This target is YbeY, a bacterial endoribonuclease that takes part in the maturation of ribosomal RNA. The binder is a nanobody, a single antibody domain that reaches its target mainly through three loops: CDR1, CDR2 and CDR3.

Target sequence: MIDLIARKRPPAGLRPALRASLSAAMQHFGGEEREVTVVLVGDPEIRALKLEHWGEDAATDVLSFPTWEPGDPFMPPHLGDIIISLDTAQRQAESRGHSLTREVALLASHGLTHLVGHDHPHAEGLGFEEGATGEDWQVFHDAWAAAQTGLPAGA

Starting nanobody: QVQLQESGGGLVQPGGSLRLSCAASGSIRRIIIMGWYRQDPGKGRELVALIYGGRNTNYAGSVKGRFTISRDNAKNTVYLEMSSLKPEDTAVYYCNAFIITRDRNVDQFWGQGTQVTVSS

A model of the two together, with the target as the first chain:
Amino acid sequence: MIDLIARKRPPAGLRPALRASLSAAMQHFGGEEREVTVVLVGDPEIRALKLEHWGEDAATDVLSFPTWEPGDPFMPPHLGDIIISLDTAQRQAESRGHSLTREVALLASHGLTHLVGHDHPHAEGLGFEEGATGEDWQVFHDAWAAAQTGLPAGA
Amino acid sequence: QVQLQESGGGLVQPGGSLRLSCAASGSIRRIIIMGWYRQDPGKGRELVALIYGGRNTNYAGSVKGRFTISRDNAKNTVYLEMSSLKPEDTAVYYCNAFIITRDRNVDQFWGQGTQVTVSS
């Protein structure tokens, strides 16, 4: 179940597309009966969360607050919270040449993958030959592939 | 309307213990993070501890091993168990939370503060 909270009003169609897309990603991880909270905010809200609690914010499109601890043997009933800035997502969508709906779905799938206990190397600060590849990134790419099956045509 | 109410502060000797409580009340849909900050006179507020997702915690280095944060989700209450208290722990302690309200807003809330004084 996806509890979707919109602090900043999204375009028409985004909410149902995101619910369908993120449900497909949850099913991919075997979490279809779990709950996730997604909060759509602006840059001021997500920056406040990042600055107050992590102390550094070089780029903040999505924050994840998992309930699942490393070493827990069972997936919890509520996986946690995914906070997405619609302001940052809009800029990234424009830069990448796709819809805001698609960008938010991408960010949500990424956040969900963190909630289920995966992490990846930081793109910035890695060596010149490293990027968004390898096994650590593959789980994120697989989750996004699953999320895309839930998106409506043309999203 | 959301309110955060602290309690449990006071005067304690060095090496002593205190337990702070903070209860959140009002129009609450979901609490994302709760935590404790403290402020010395003439300084900014500094993070002491936070808790999210029930048991995920983060502590300032100066309090690790001495302070324990915990949360009762049913009561919307966060606790700070403070032990081995030192004079440098003397401060006003503020409860902080990021909360989704029932009208579907997300915002940051602060308590009024509770004084902790560690002195002989």

Residues are numbered sequentially along each chain. The site on YbeY combines a helix, several strands and nearby loops. Greasy residues (Ile5, Val39, Leu49, Phe65, Pro66) lie among acidic ones (Asp3, Glu45, Glu52, Glu69, Asp81). In the starting model, the binder's Arg29, Arg30 and Arg55 pair with target acids, while its Ile33, Tyr52 and Phe98 cover greasy surface.

Everything said here about binding, structures and outcomes alike, comes from computation and not from measurement. Each round tests one or more mutations on the incumbent, the best design so far.

### Round 1: Arg29→Gly and Ile32→Arg

Both mutations fall in CDR1, and the pair ranks far lower than the incumbent, which stays. Before the change, the binder's Arg29 forms a salt bridge with target Asp3 and touches Ile5, while Ile32 rests on Phe65 and Asp81. The variant's pose is too uncertain to show new contacts. Glycine has no side chain to replace the charge pairing, which probably hurts, though the round cannot separate the two changes.

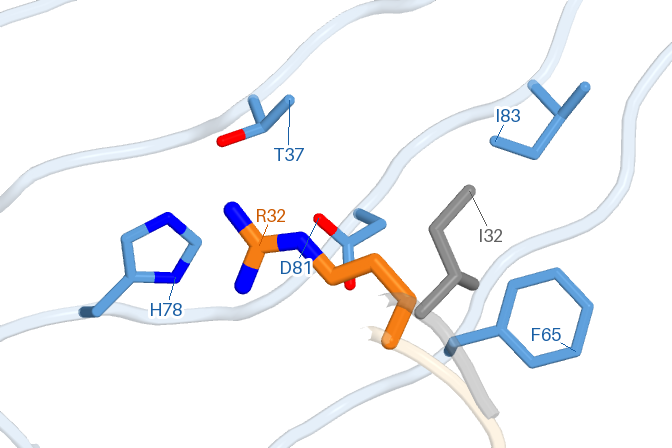
Ile32→Arg laid onto the earlier design's pose, with the old side chain in gray, the new one in orange, and target residues Thr37, Phe65, His78, Asp81 and Ile83 in blue. Throughout, dashed lines are the polar contacts of just the one model drawn; some don't hold up in repeat predictions, and the text doesn't count them.

### Round 2: Arg29→Ile, Ile33→Thr and Phe98→Gln

Computed binding goes down sharply with this trio, so the incumbent is kept. Arg29 again gives up its charge. Ile33 in CDR1 had covered target His53 and Phe65, and Phe98 in CDR3 had covered Ala48, Leu49 and His53. No reliable pose emerges for the variant. A likely factor is that threonine and glutamine are polar where the surface is largely greasy.

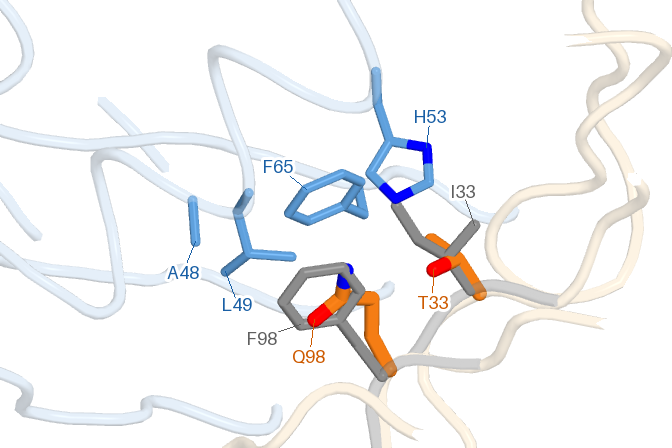
Phe98→Gln and Ile33→Thr laid onto the earlier design's pose, near target residues Ala48, Leu49, His53 and Phe65.

### Round 3: Ile33→Met and Asn105→Pro

This pair scores far below the incumbent and is dropped. Methionine is still greasy, so polarity cannot be the complaint at position 33. In CDR3, Asn105 had hydrogen-bonded to target Arg7, and proline's side chain cannot do that. That loss may contribute, but with the variant's placement unsettled, the blame cannot be divided.

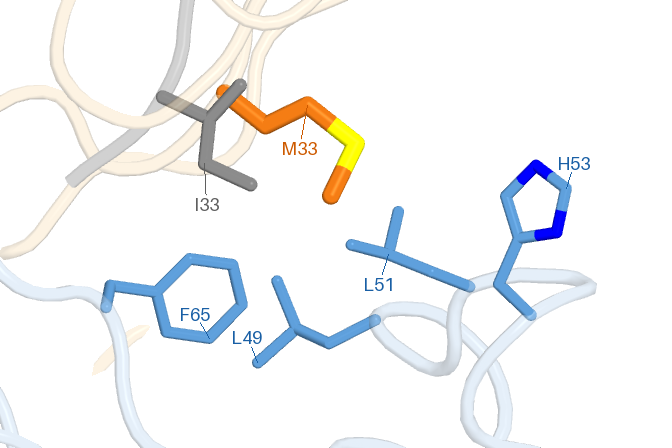
Ile33→Met beside target residues Leu49, Leu51, His53 and Phe65.

### Round 4: Tyr52→Lys and Arg55→His

Two CDR2 mutations are disfavored by the calculation, and the incumbent stands. Tyr52 had covered target Phe65 and Pro66; Lys52 touches His53 and Phe65 instead. Arg55 had salt bridges to Glu69 and Asp72; His55 still touches Glu69 and hydrogen-bonds to Asp72. Nearby, the binder's Asn56 loses its hydrogen bond to the backbone of Pro66. Histidine carries less positive charge than arginine, which plausibly weakens the pull on these acids.

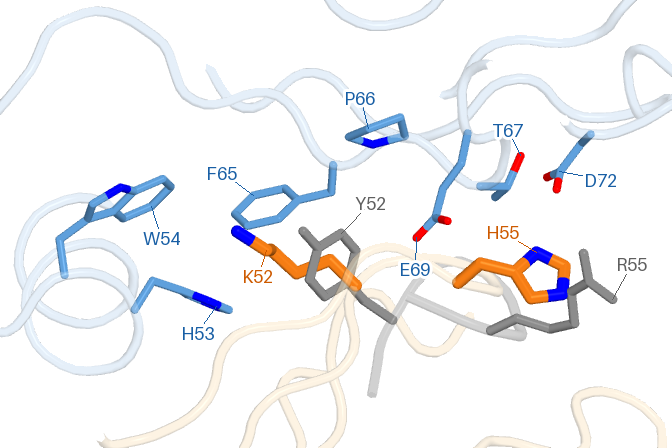
Arg55→His and Tyr52→Lys among target residues His53, Trp54, Phe65, Pro66, Thr67, Glu69 and Asp72.

### Round 5: Ile32→Val and Gly53→Tyr

One side chain shrinks in CDR1 and another grows in CDR2; the result ranks far below the incumbent, which remains. Ile32 had rested on target Phe65 and Asp81, and Gly53 had only grazed Pro66 and Thr67. Valine is a mild change, so the bulky tyrosine is the likelier culprit, but the model gives no trustworthy pose to confirm it.

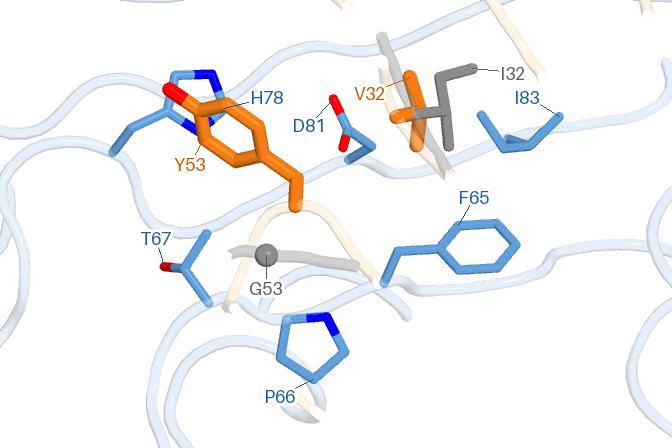
Ile32→Val and Gly53→Tyr laid onto the earlier design's pose, near target residues Phe65, Pro66, Thr67, His78, Asp81 and Ile83.

### Round 6: Arg30→Asp and Tyr52→Arg

The calculation strongly disfavors this pair, and neither mutation is carried forward. Arg30 in CDR1 had a salt bridge to target Asp81 and a hydrogen bond to His78; Tyr52 had covered Phe65 and Pro66. The new pose is not dependable. Aspartate at position 30 would put a negative charge near Asp81, so repulsion is a reasonable suspect.

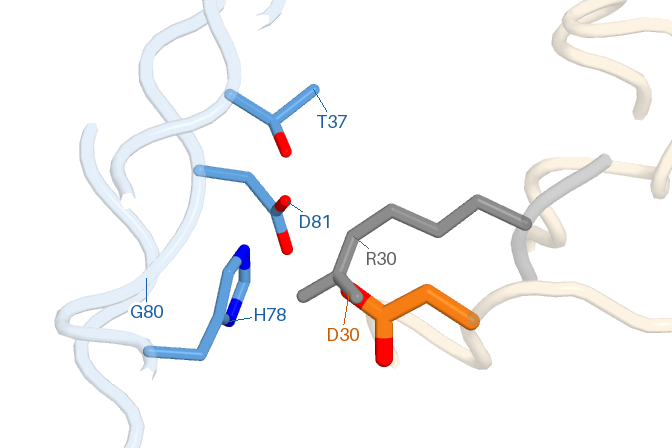
Arg30→Asp near target residues Thr37, His78, Gly80 and Asp81.

### Round 7: Asn56→Ala and Val106→Leu

The score hardly moves, and the incumbent is retained. Ala56 in CDR2 loses the hydrogen bond to the backbone of target Pro66 and only grazes Glu69. In CDR3, Val106 had touched Arg7 and Val39, whereas Leu106 reaches Leu49. Perhaps the new greasy contact makes up for the lost polar one.

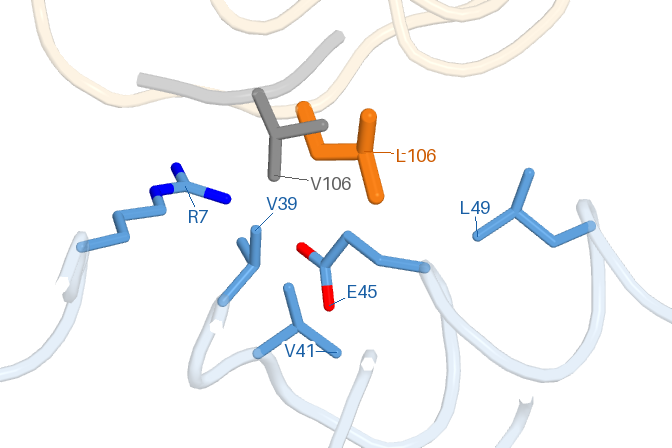
Val106→Leu near target residues Arg7, Val39, Val41, Glu45 and Leu49.

### Round 8: Asn56→His and Phe98→Tyr

Computed binding goes up, and this pair becomes the incumbent. The side chain of His56 hydrogen-bonds to the backbone of target Pro66 and Trp68, while also touching Pro66 and Glu69. Tyr98 keeps Leu49 but gives up Ala48 and His53. Some contacts elsewhere disappear, including Tyr37's hydrogen bond to the backbone of Glu52. Histidine's larger, polar ring may suit this loop better than asparagine, though the gain belongs to the pair.

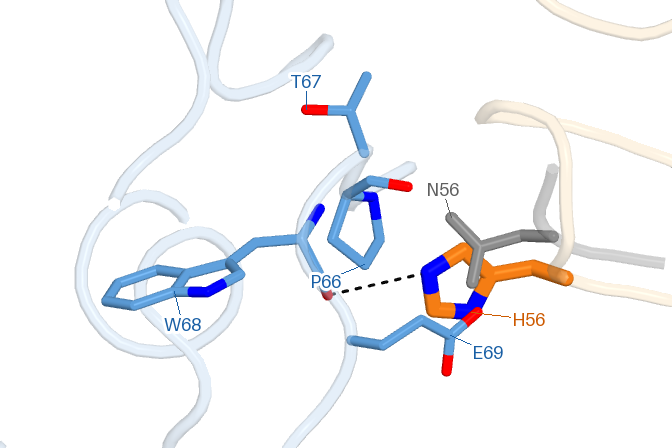
Asn56→His beside target residues Pro66, Thr67, Trp68 and Glu69.

### Round 9: Asn58→His, Arg104→Lys and Asn105→Tyr

This trio scores level with the incumbent, so nothing is carried forward. His58 in CDR2 touches target Trp54, as Asn58 did. In CDR3, Arg104 had a salt bridge to Asp3, but Lys104 rests on Ile5; residue 105 only grazes Arg7 either way. Lysine keeps the positive charge near Asp3, which may soften the loss.

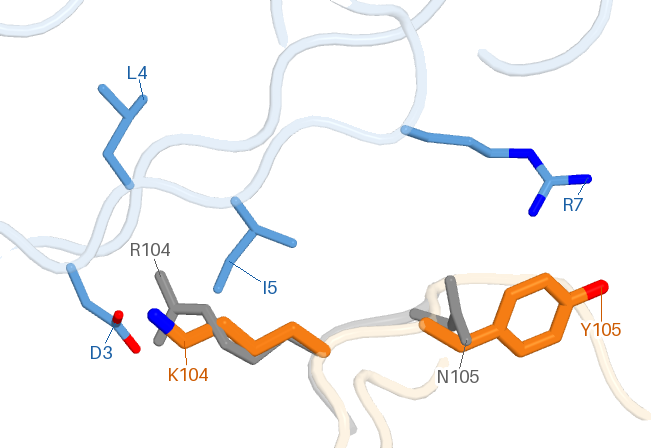
Arg104→Lys and Asn105→Tyr near target residues Asp3, Leu4, Ile5 and Arg7.

### Round 10: Ile33→Ser and Val106→Asn

Far below the incumbent is where this pair ranks, and it goes no further. Ile33 had covered target Phe65, and Val106 had touched Ile5, Arg7 and Val39. Both replacements are polar, which probably costs greasy contact, although the variant's pose is too unsure to check.

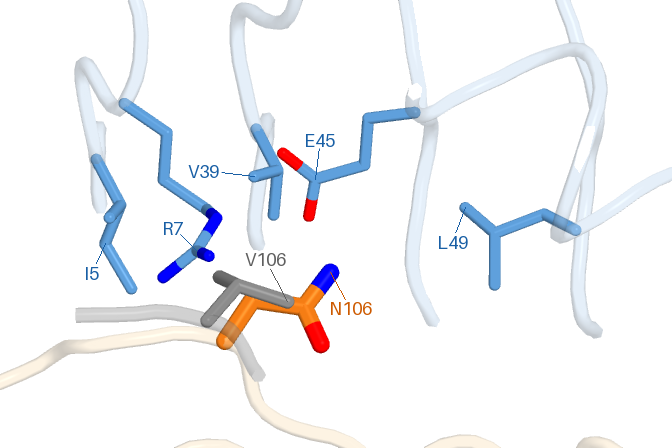
Val106→Asn near target residues Ile5, Arg7, Val39, Glu45 and Leu49.

### Round 11: Asn58→His and Gln108→Leu

The calculation favors this pair, which becomes the new incumbent. His58 no longer holds the contact with target Trp54 that Asn58 had. Leu108 in CDR3 lightly touches Leu49, Glu52 and His53, where Gln108 had no steady partner. The binder's His56 also gains Pro70. These small changes do not fully explain the gain; leucine's greasy character near Leu49 may help.

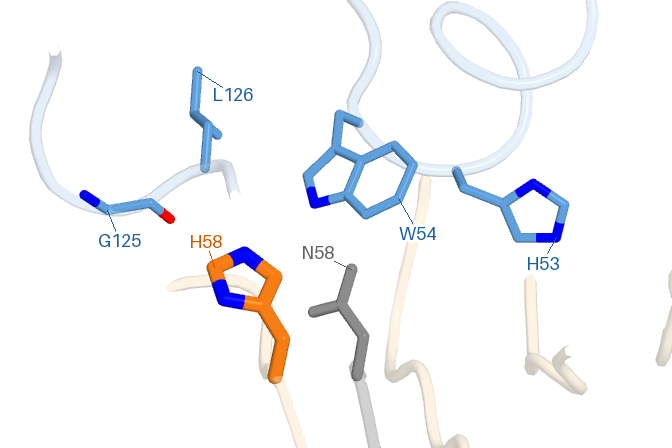
Asn58→His near target residues His53, Trp54, Gly125 and Leu126.

### Round 12: Arg55→Ile and Asn105→Tyr

With these two mutations, computed binding falls steeply, and the incumbent holds. Arg55 had a salt bridge to target Glu69, and Ile55 rests on Thr67 and Trp68 instead. Tyr105 loses the hydrogen bond to Arg7. Since Asn105→Tyr was tolerated in round 9's combination, the missing charge at position 55 is the stronger suspect.

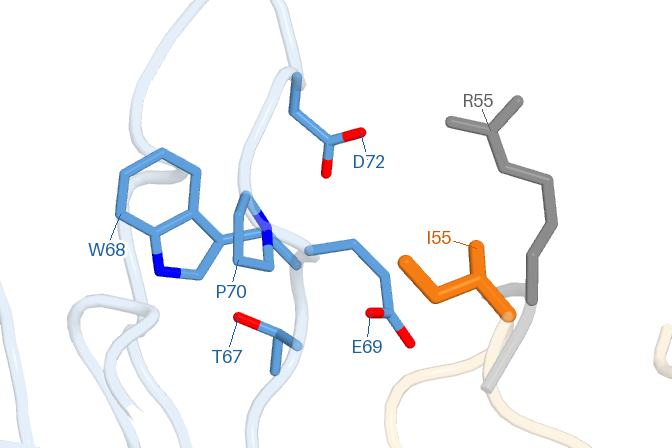
Arg55→Ile near target residues Thr67, Trp68, Glu69, Pro70 and Asp72.

### Round 13: Tyr52→Val and Leu108→Tyr

This variant ranks much lower, leaving the incumbent in place. Val52 keeps target Phe65 and gains His53 but loses Pro66. Tyr108 touches Leu49 and hydrogen-bonds to Glu52, yet that does not rescue the score. Backbone hydrogen bonds from the binder's Gly54 and Arg55 to Glu69 also vanish. Valine is smaller than tyrosine and lacks its ring, a plausible reason for the weaker CDR2 contact.

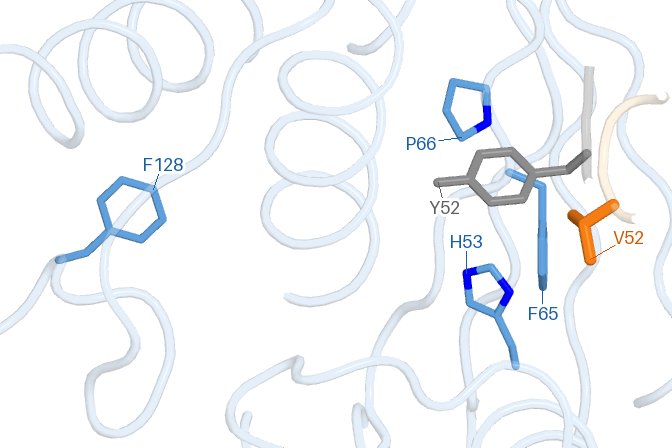
Tyr52→Val near target residues His53, Phe65, Pro66 and Phe128.

### Round 14: Ile33→Phe, Gly54→Gln and Val106→Ala

All three mutations are carried forward, because the variant scores above the incumbent. Phe33 touches target Leu49, Glu52 and Phe65, where Ile33 had His53 and Phe65. Gln54 keeps the backbone hydrogen bond to Glu69 and adds side-chain contact. Ala106 keeps its backbone hydrogen bond to Arg7. Phenylalanine's larger greasy surface may help, but the round does not isolate it.

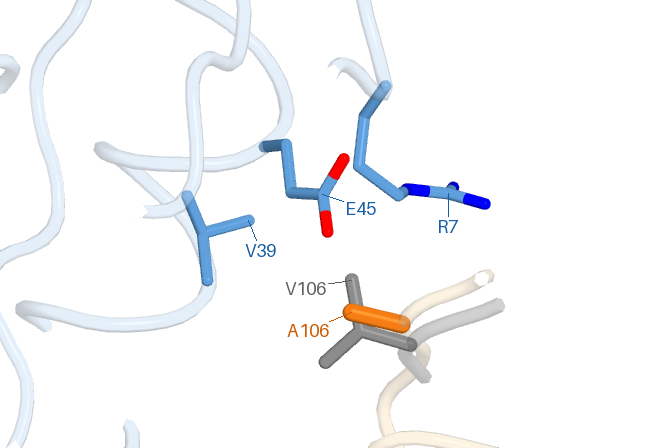
Val106→Ala near target residues Arg7, Val39 and Glu45.

### Round 15: Arg55→Asn and Tyr98→Lys

The calculation heavily disfavors this pair, and the incumbent stays. Arg55 had a salt bridge to target Glu69; Tyr98 had hydrogen-bonded to Glu45 and rested on Leu49. The variant's contacts cannot be read with confidence. Asparagine is uncharged, so losing the attraction to Glu69 is a likely part of the cost.

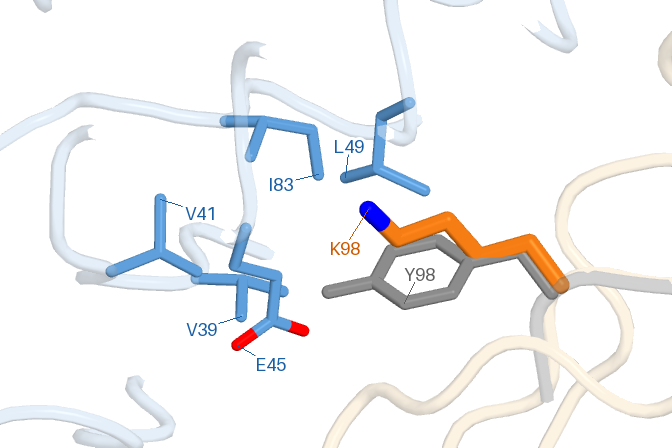
Tyr98→Lys laid onto the earlier design's pose, near target residues Val39, Val41, Glu45, Leu49 and Ile83.

### Round 16: Tyr98→Trp and Arg104→Ala

The last pair ranks lower than the incumbent and is set aside. Trp98 touches more greasy surface (target Val39, Val41, Leu49 and Ile83) but loses the hydrogen bond to Glu45. Ala104 gives up the salt bridge to Asp3 and only grazes Ile5. The lost polar and charged partners may outweigh the added greasy contact.

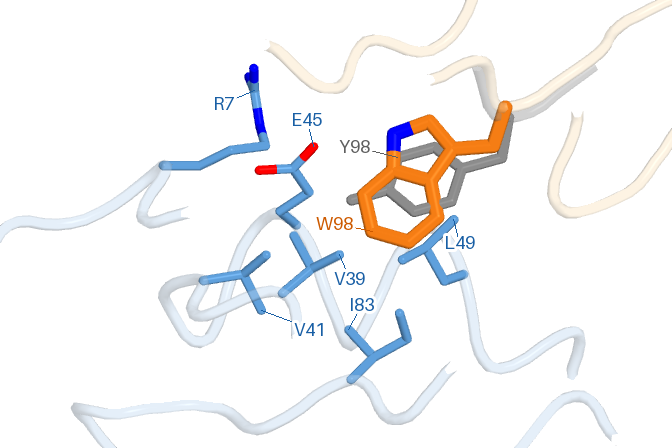
Tyr98→Trp near target residues Arg7, Val39, Val41, Glu45, Leu49 and Ile83.

### The final design

The best design is the incumbent from round 14. It carries Ile33→Phe, Gly54→Gln, Asn56→His, Asn58→His, Phe98→Tyr, Val106→Ala and Gln108→Leu, and it is predicted to bind far better than the start.

Final nanobody: QVQLQESGGGLVQPGGSLRLSCAASGSIRRIIFMGWYRQDPGKGRELVALIYGQRHTHYAGSVKGRFTISRDNAKNTVYLEMSSLKPEDTAVYYCNAYIITRDRNADLFWGQGTQVTVSS

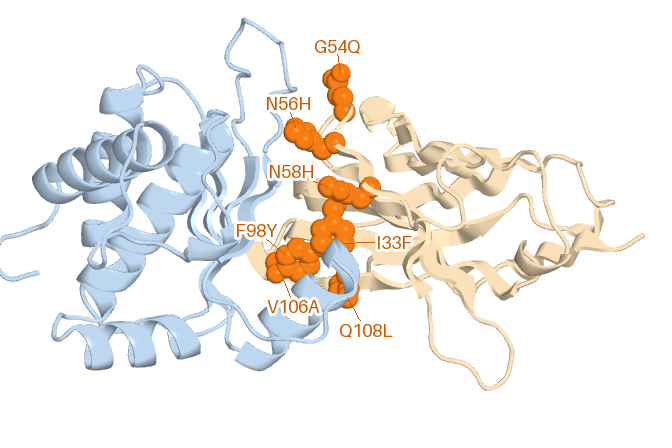
The whole final complex, with the target in pale blue, the binder in pale orange, and the side chains that differ from the start as orange spheres.

### What this target wants from a binder

The predictions favor positive charge facing the target's acids. The binder's Arg29 and Arg104 pair with Asp3, Arg30 with Asp81, and Arg55 with Glu69. Every replacement tried at 29, 30 or 55 belongs to a variant that scores lower. Lysine at 104 is tolerated in one combination.

Between those charges, they favor large side chains that suit greasy surface. At 33, phenylalanine appears in a winning set, while threonine, serine and even methionine appear in losing ones. At 52, tyrosine outlasts lysine, arginine and valine. At 98, tyrosine combines contact with Leu49 and a hydrogen bond to Glu45; glutamine, lysine and tryptophan all sit in lower-ranked variants. Histidine at 56 is favored alongside Tyr98, and position 106 accepts small or greasy residues more readily than asparagine.

What to avoid, then, is negative charge near Asp81, loss of arginine opposite Glu69, and polar replacements at 33. Because every round combines mutations, these remain leanings of the model and not proven effects of single residues.